Side-chain choices in a minibinder for a bacterial sigma factor

The surface covered by the binder is a largely helical patch of an RNA polymerase sigma factor from Bacillaceae. Leucines, isoleucines and tyrosines give it a hydrophobic character, while arginines, lysines and aspartates supply charge. The binder is a small helical protein of 76 residues. All the structures and changes in binding described here come from computation, not from experiment.

Target sequence: MRRSEIISEWFQQYHQDVYNFLVYYTGKLDTEDLVQEVFIKALNGIDRFDGRSSPKTWLFSIARNVAVDESRKQKRRGSGRTVTLDKAPEVRSDRSPEDILQDHELKRQLYESIQSLKSNYREVLILRGIKDLTVAETAAVLGWSESKVKTTYSRAIKTLRMKQGGTRDE

Starting binder sequence: DDDDDDPADQQMLLIFAYAFNPRVSARKRSRIARLLASGVRLSPEMFRILEELARRYGRPGRRLLRRVRRVRRAQQ

This is the structural model for those sequences.
Amino acid sequence: MRRSEIISEWFQQYHQDVYNFLVYYTGKLDTEDLVQEVFIKALNGIDRFDGRSSPKTWLFSIARNVAVDESRKQKRRGSGRTVTLDKAPEVRSDRSPEDILQDHELKRQLYESIQSLKSNYREVLILRGIKDLTVAETAAVLGWSESKVKTTYSRAIKTLRMKQGGTRDE
Amino acid sequence: DDDDDDPADQQMLLIFAYAFNPRVSARKRSRIARLLASGVRLSPEMFRILEELARRYGRPGRRLLRRVRRVRRAQQ
């Protein structure tokens, strides 16, 4: 099977998982260009895919690198970009206005907590906690031992709980 | 299933999933069931989140939603 056909098949199968990972990591809802970047990188690197991990796991390792790079761009903030958000963010939902406000506030608080974490804590929380990857799959994506995944995940959850439990550290 | 035993961790993971990936999965359903079985007291907000997650699970979530509500009443 040709490389382009393999990547096209993987796009059909995995692009939603990749999209969701990028949204959760970067906080941007408009990540279609980043999704495209992941699959372009997969095409260029597929000859080095050795099949020891699943295609999904390998794609997540690429997506993780893309997300990390995008997050660093957000921190550096290009000086040539003068555009800011033109209006306040609005989230539309099928639920009642009161539920929408409560869910928006919870999501914002958790997002801020995740973004305040060390990058290794953030990565492992997203892969294990949101994407439901196993310890072994997470280790493969991150290039860590399984022991490091378990220890880091436990510490990341504890840290996140402390941030949600209060603001005493001021 | 390899990281699953502390009820406080289960609560945080379910809050996290609710905020960022509300799609219900077998793993999330199992987490809810284990949390309910643990006997730990849960806050009113945690019960609201569990009810919302179970409701979003659709047909498979109906039994789970009833169980969440039963445990909530028992803890009030």
């Amino acid at each position: 099977m040709r490389r382009s056909e393999i990547i096209s098949e993987w796009f059909q199968q995995y692009h939603q998982d990749v999209y969701n990972f990028l949204v959760y990591y970067t906080g941007k809802l408009d990540t279609e260009d980043l999704v495209q970047e992941v699959f372009i990188k997969a095409l260029n690197g597929i000859d080095r895919f050795d099949g020891r991990s699943s295609p999904k796991t390998w794609l997540f390792s690429i997506a993780r690198n893309v997300a990390v790079d995008e997050s660093r761009k957000q921190k550096r903030r290009g000086s040539g970009r003068t555009v800011t958000l033109d209006k306040a963010p609005e989230v539309r939902s099928d639920r009642s206005p009161e539920d929408i406000l409560q869910d928006h506030e919870l999501k914002r608080q958790l997002y801020e907590s995740i973004q305040s974490l060390k990058s290794n804590y953030r990565e492992v929380l997203i892969l294990r906690g949101i994407k439901d990857l196993t310890v072994a799959e997470t280790a493969a994506v991150l290039g860590w031992s399984e022991s490091k995944v378990k220890t880091t995940y436990s510490r990341a959850i504890k840290t996140l709980r402390m941030k949600q439990g209060g603001t005493r550290d001021e | 299933d390899d990281d699953d035993d502390d009820p406080a961790d289960q609560q945080m993971l379910l809050i996290f999933a609710y905020a960022f990936n509300p799609r219900v999965s077998a793993r999330k359903r199992s987490r809810i069931a284990r949390l309910l079985a643990s006997g730990v007291r849960l806050s009113p907000e945690m019960f609201r989140i569990l009810e919302e997650l179970a409701r979003r699970y659709g047909r498979p979530g109906r039994r789970l939603l009833r169980r969440v509500r039963r445990v909530r009443r028992a803890q009030q």

At the start, the binder's first helix lies along the patch, reaching from target Arg161 to target Tyr24. Its acidic N-terminal loop meets target Arg128, its second helix meets target Asp132, and its third meets target Asp103. Each trial makes one mutation in the incumbent, the best binder so far, and is judged against it.

The first trial is Asp5Leu, and predicted affinity rises. The aspartate, in the N-terminal loop, has no lasting partner, whereas leucine rests against target Ser154 and Ile157. This added packing probably outweighs the loss of other contacts, including a salt bridge from binder Asp3 to target Arg128. The Leu5 variant becomes the incumbent.

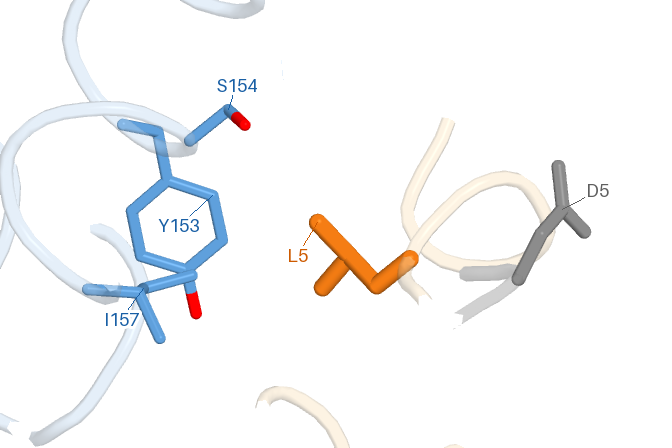
Asp5Leu beside target Tyr153, Ser154 and Ile157, with the old binder laid onto the new pose, the old side chain gray, the new one orange and target residues blue. Here and below, any dashes link polar atoms that lie close in one sampled model; a bond that most other predictions lack is treated as absent in the text.

With Ala8Phe, predicted affinity falls sharply. Binder Ala8, in the first helix, sits against target Arg161, and with phenylalanine there the binder cannot be placed reliably on the target. A likely reason is that a space suited to a methyl group cannot hold an aromatic ring.

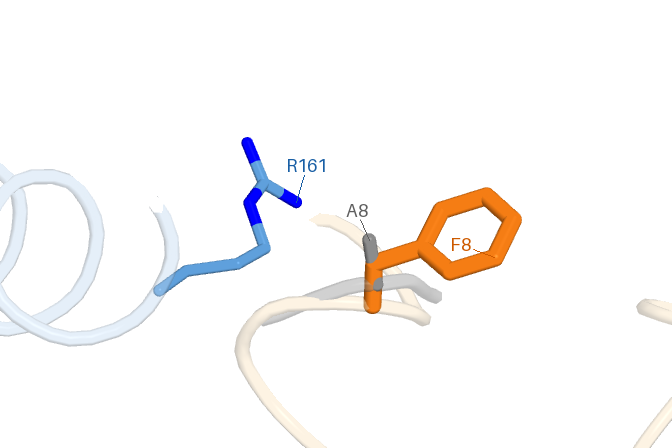
Ala8Phe beside target Arg161.

Arg56Asp, in the third helix, brings a large decrease in predicted affinity. The arginine only grazes target Val91, yet the variant has no well-defined binding position. So faint a contact does not explain the result, although the charge reversal may disturb the binder itself.

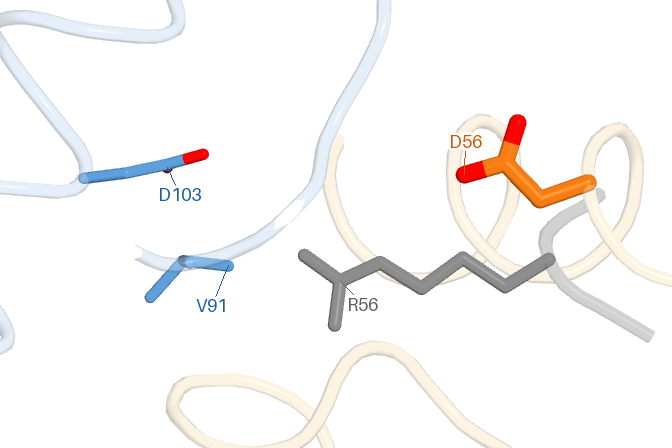
Arg56Asp with target Val91 and Asp103, the variant laid onto the earlier design's pose.

Predicted affinity decreases with Ala19Ile. This first-helix alanine lightly touches target Lys107 and Leu110, and isoleucine packs against both as well as target Leu106. However, the binder shifts, and its Ile15 and Tyr18 come away from Leu106. The larger side chain seems to gain contacts at its neighbours' expense.

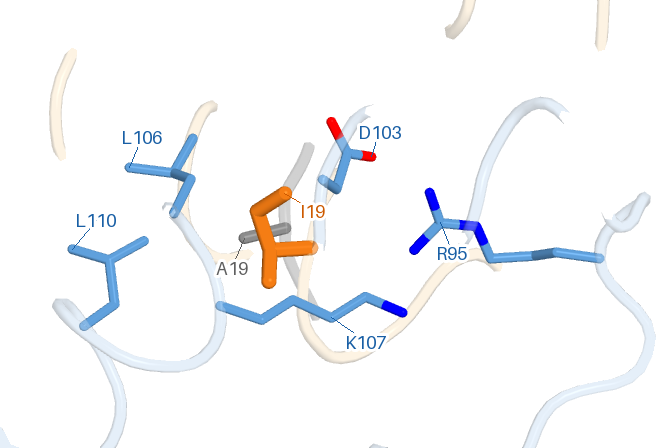
Ala19Ile among target Arg95, Asp103, Leu106, Lys107 and Leu110.

Met12Val leaves predicted affinity about the same. From the first helix, methionine reaches target Ile157, Leu160, Arg161 and Gln164, while the shorter valine keeps only Ile157 and Arg161. New contacts elsewhere, including a salt bridge from binder Asp6 to target Arg161, may make up the difference. The incumbent keeps Met12.

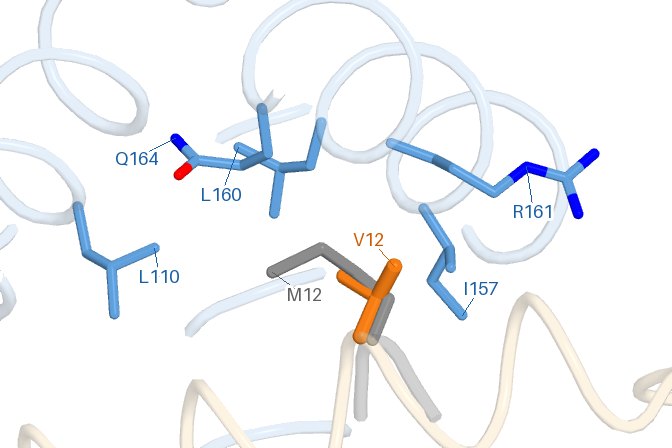
Met12Val with target Leu110, Ile157, Leu160, Arg161 and Gln164.

The next trial is Glu52His, and predicted affinity falls steeply. The glutamate, in the third helix, makes no persistent contact with the target, but the histidine variant yields no dependable model of the complex. The interface contacts offer no explanation for this loss.

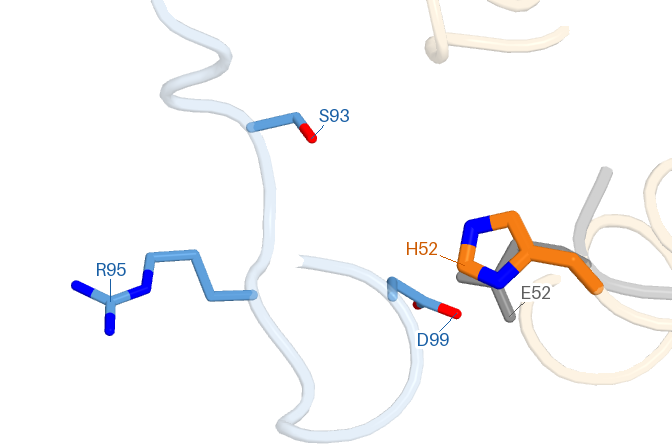
Glu52His with target Ser93, Arg95 and Asp99.

With Arg27Gly, in the second helix, predicted affinity falls. The arginine forms a salt bridge with target Asp132, though it also lies near the like charge of target Arg128. Glycine removes both interactions, so the attraction appears to be worth more than the repulsion costs. Its flexibility may also loosen the helix.

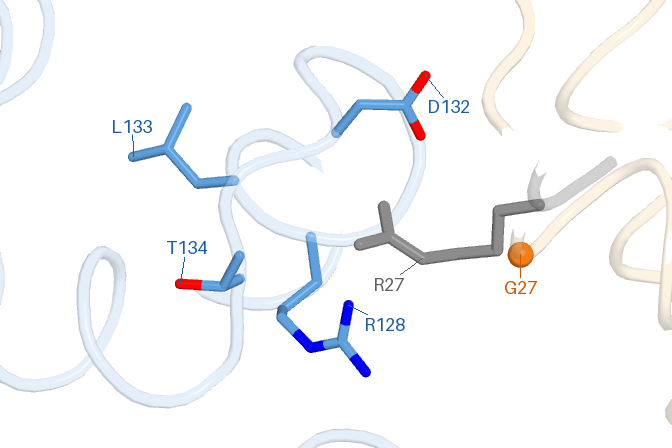
Arg27Gly near target Arg128, Asp132, Leu133 and Thr134.

Phe20Leu produces a large fall in predicted affinity. At the end of the first helix, the phenylalanine nestles among target Tyr24, Lys107, Leu110, Tyr111, Ile114 and Ile130. With leucine, the binder's placement becomes uncertain. Since both residues are hydrophobic, this pocket probably needs the size and flat shape of the ring.

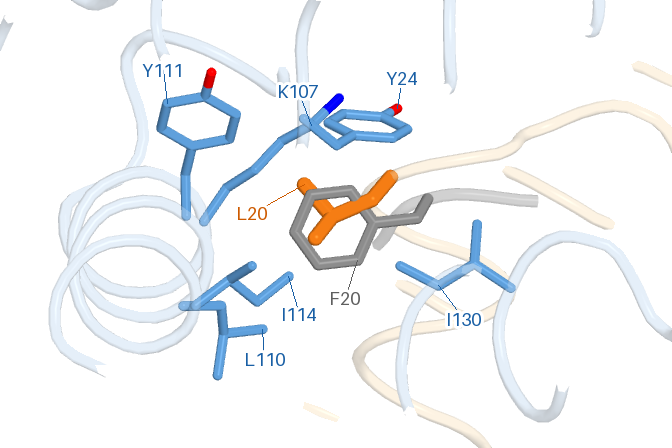
Phe20Leu among target Tyr24, Lys107, Leu110, Tyr111, Ile114 and Ile130.

When the mutation is Asp9Ala, predicted affinity decreases. This first-helix aspartate lies against target Ile157 and forms salt bridges with target Lys158 and Arg161. Alanine merely brushes Ile157 and Arg161, the binder moves, and its Phe16 loses contact with target Leu125. Binder Asp6 picks up a bridge to Arg161, but that apparently cannot make up for so small a side chain at position 9.

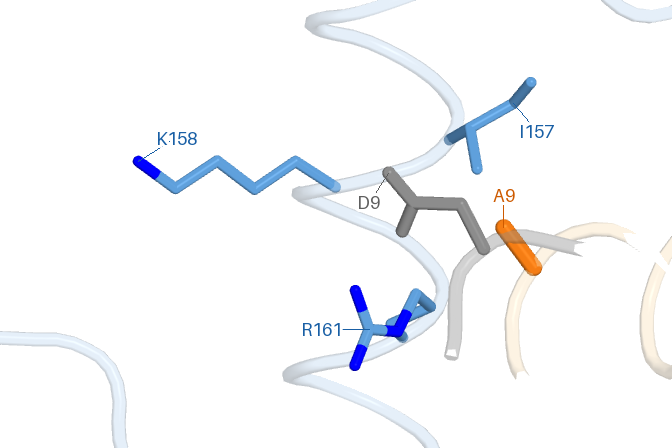
Asp9Ala beside target Ile157, Lys158 and Arg161.

With Leu13Glu, predicted affinity rises sharply. The leucine, midway along the first helix, contacts target Tyr153 and Ile157. Glutamate preserves both contacts and adds a hydrogen bond to Tyr153. A tyrosine offers a hydroxyl as well as a ring, so a side chain with a nonpolar stem and a polar tip plausibly suits it better than a pure hydrocarbon. Elsewhere, binder Asp9 gains packing against target Lys158, and binder Asp2 loses its bridge to target Arg128. Glu13 joins Leu5 in the incumbent.

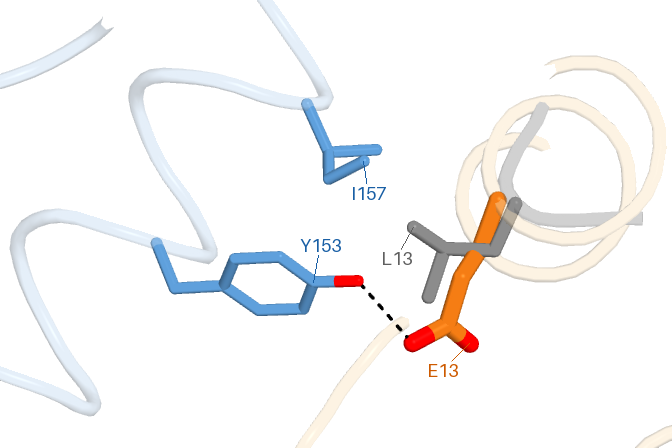
Leu13Glu beside target Tyr153 and Ile157.

Predicted affinity is essentially unchanged by Asp3Trp. In the incumbent, this loop aspartate pairs with target Arg128 and touches target Tyr153, while tryptophan finds no regular partner. Those contacts seem dispensable, perhaps because the loop has other aspartates nearby. Asp3 is retained.

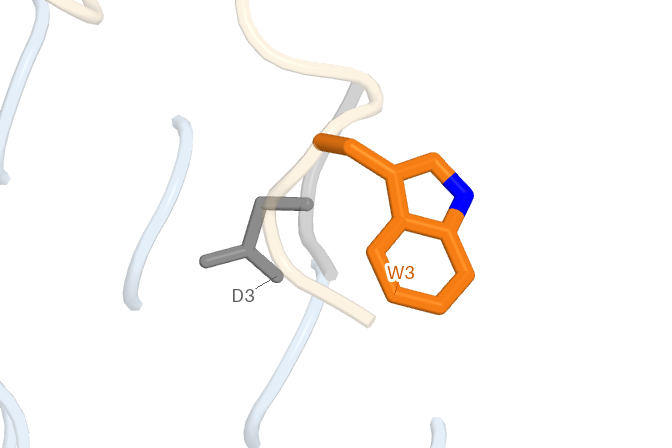
Asp3Trp, with the old binder laid onto the new pose and no target residue close enough to draw.

Glu13Met causes a steep decrease in predicted affinity. Methionine still lies against target Ile157, but it has neither the hydrogen bond nor the packing that glutamate makes with target Tyr153. Both leucine and methionine thus fare much worse than glutamate, which supports the inference that the polar interaction matters here.

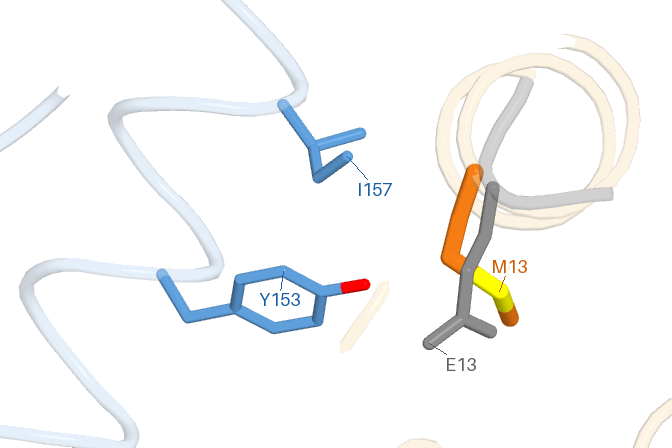
Glu13Met beside target Tyr153 and Ile157.

Predicted affinity increases with Phe16Ile. From the first helix, the ring contacts target Ile114, Leu125, Gly129, Ile130 and Leu160, and isoleucine keeps only Leu125, Ile130 and Leu160. Binder Glu13 also loses touch with target Ile157, and binder Ala19 with target Leu106. These losses do not explain the gain, though the smaller side chain may sit in this hydrophobic site with less strain. Ile16 is carried forward with Leu5 and Glu13.

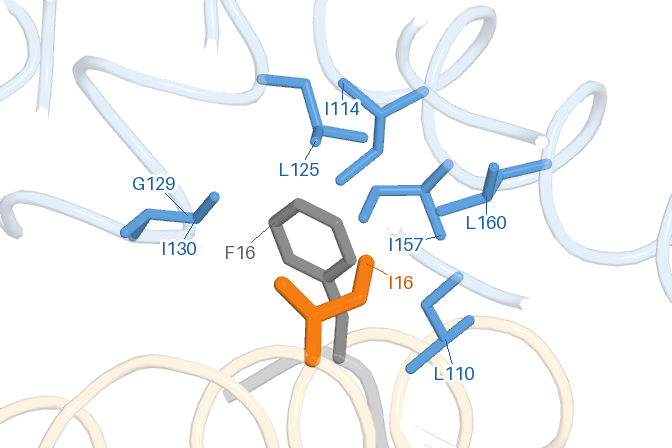
Phe16Ile among target Leu110, Ile114, Leu125, Gly129, Ile130, Ile157 and Leu160.

The next mutation is Arg27Tyr, and predicted affinity falls a long way. In this incumbent the arginine both pairs with target Asp132 and donates a hydrogen bond to the backbone of target Arg128. Tyrosine does neither and scarcely reaches Asp132. The binder shifts, its Asp1 loses a salt bridge to Arg128, and its Ile15 and Tyr18 leave target Leu106, suggesting that Arg27 helps set the position of the whole binder.

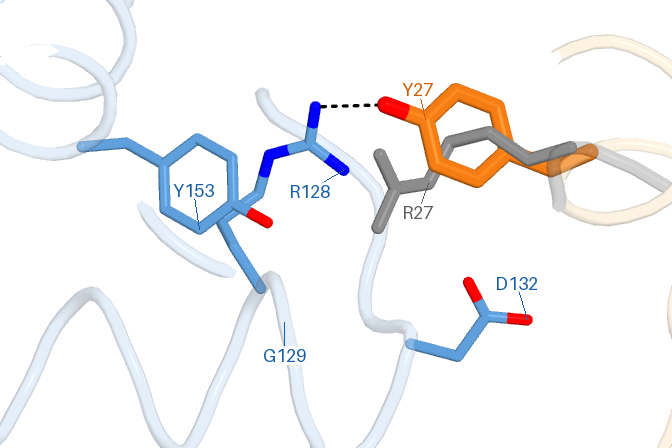
Arg27Tyr near target Arg128, Gly129, Asp132 and Tyr153.

With Met46Leu, predicted affinity decreases greatly. Neither side chain at this third-helix position holds a contact with the target. Even so, the binder moves, and its Tyr18, Ala19 and Lys28 lose their contacts with target Leu106, Lys107 and Asp132, respectively. The effect is presumably indirect, with branched leucine perhaps altering how the binder's own helices fit together.

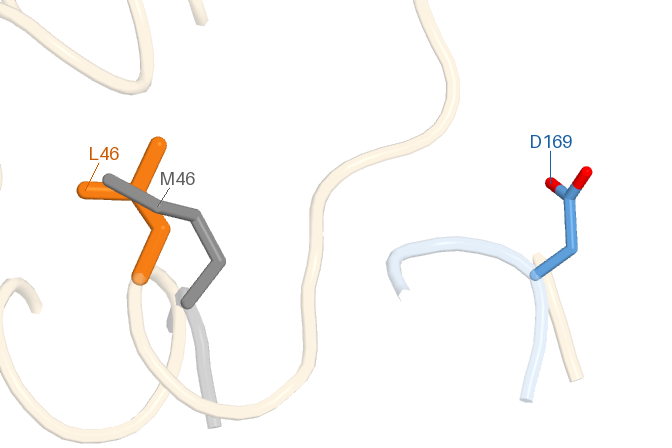
Met46Leu with target Asp169.

Predicted affinity falls sharply with Arg27Glu. Glutamate makes no sustained target contact, so the bridge to target Asp132 and the hydrogen bond to the backbone of target Arg128 both disappear, as does the bridge from binder Asp1 to Arg128. A negative charge might seem a good match for that target arginine, but no pairing forms, and Asp132 may repel it.

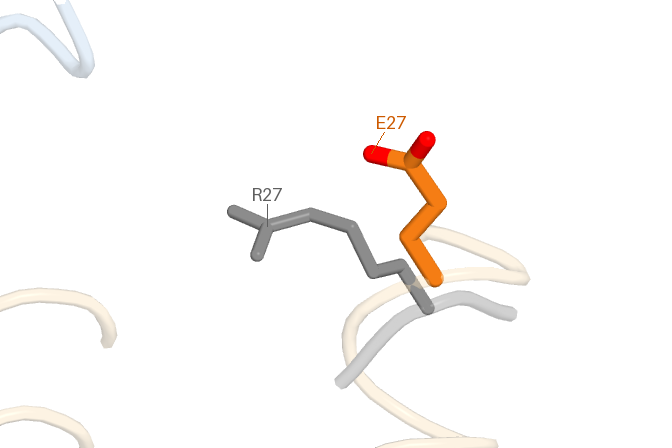
Arg27Glu, with the old binder laid onto the new pose and no target residue near enough to show.

Asp9Thr makes no appreciable difference to predicted affinity. Threonine stays against target Ile157 but gives up the salt bridges to target Lys158 and Arg161, and binder Asp1 loses its bridge to target Arg128. The contrast with alanine suggests that packing on Ile157 matters more here than charge, although the two trials start from different incumbents. Asp9 stays.

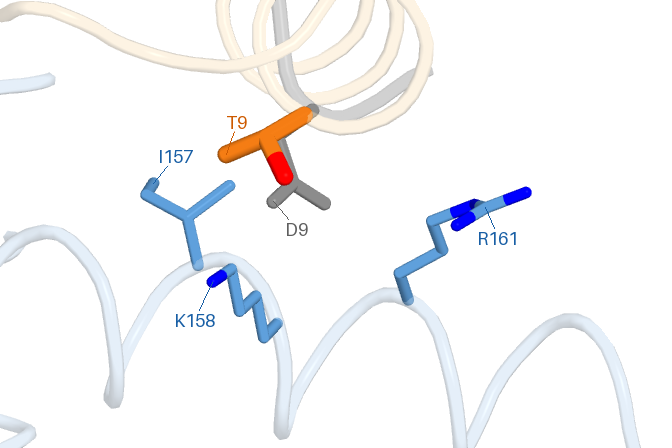
Asp9Thr beside target Ile157, Lys158 and Arg161.

With Ala19Val, predicted affinity holds roughly steady. Alanine now touches only target Lys107, and valine adds target Leu106 and Leu110. Binder Arg48 gains a contact with target Asp99, but binder Tyr18 loses Leu106. As with isoleucine, extra packing at this position seems to displace a neighbour, though here the exchange is about even. Ala19 is kept.

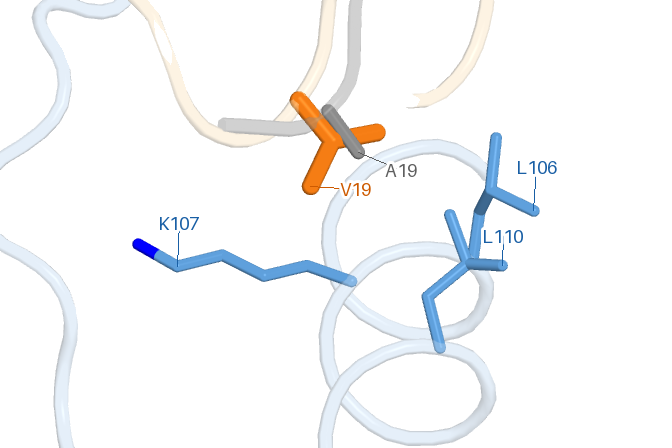
Ala19Val beside target Leu106, Lys107 and Leu110.

The best design overall carries Asp5Leu, Leu13Glu and Phe16Ile. Its predicted affinity is far higher than that of the starting binder, and its interface is modelled with confidence.

Final binder sequence: DDDDLDPADQQMELIIAYAFNPRVSARKRSRIARLLASGVRLSPEMFRILEELARRYGRPGRRLLRRVRRVRRAQQ

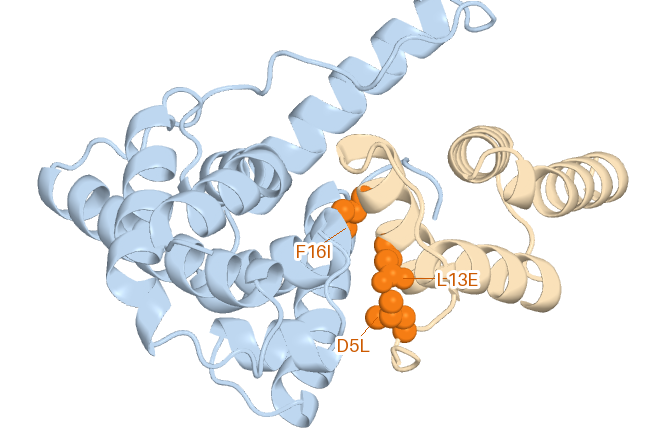
The whole final complex, with the target pale blue, the binder pale orange and the side chains introduced by Asp5Leu, Leu13Glu and Phe16Ile as orange spheres.

Against this target, the predictions favor a binder whose first helix carries the interface with closely fitted side chains. They favor the ring of Phe20 in the pocket around target Tyr111 and Ile114, isoleucine over phenylalanine at position 16, and a glutamate at position 13 to hydrogen-bond with target Tyr153. Outside that helix, they favor leucine at position 5, against target Ser154, and arginine at position 27, where it can engage target Asp132 and the backbone of target Arg128. There is some latitude at binder position 9 (aspartate or threonine), position 12 (methionine or valine) and position 19 (alanine or valine).

The predictions disfavor a bulky ring at binder position 8, isoleucine at 19, alanine at 9, leucine at 20, a nonpolar residue at 13, and each replacement tried for Arg27. They also favor keeping Met46, Glu52 and Arg56 in the binder's third helix, where mutations cost much predicted affinity even though these residues have little or no contact with the target.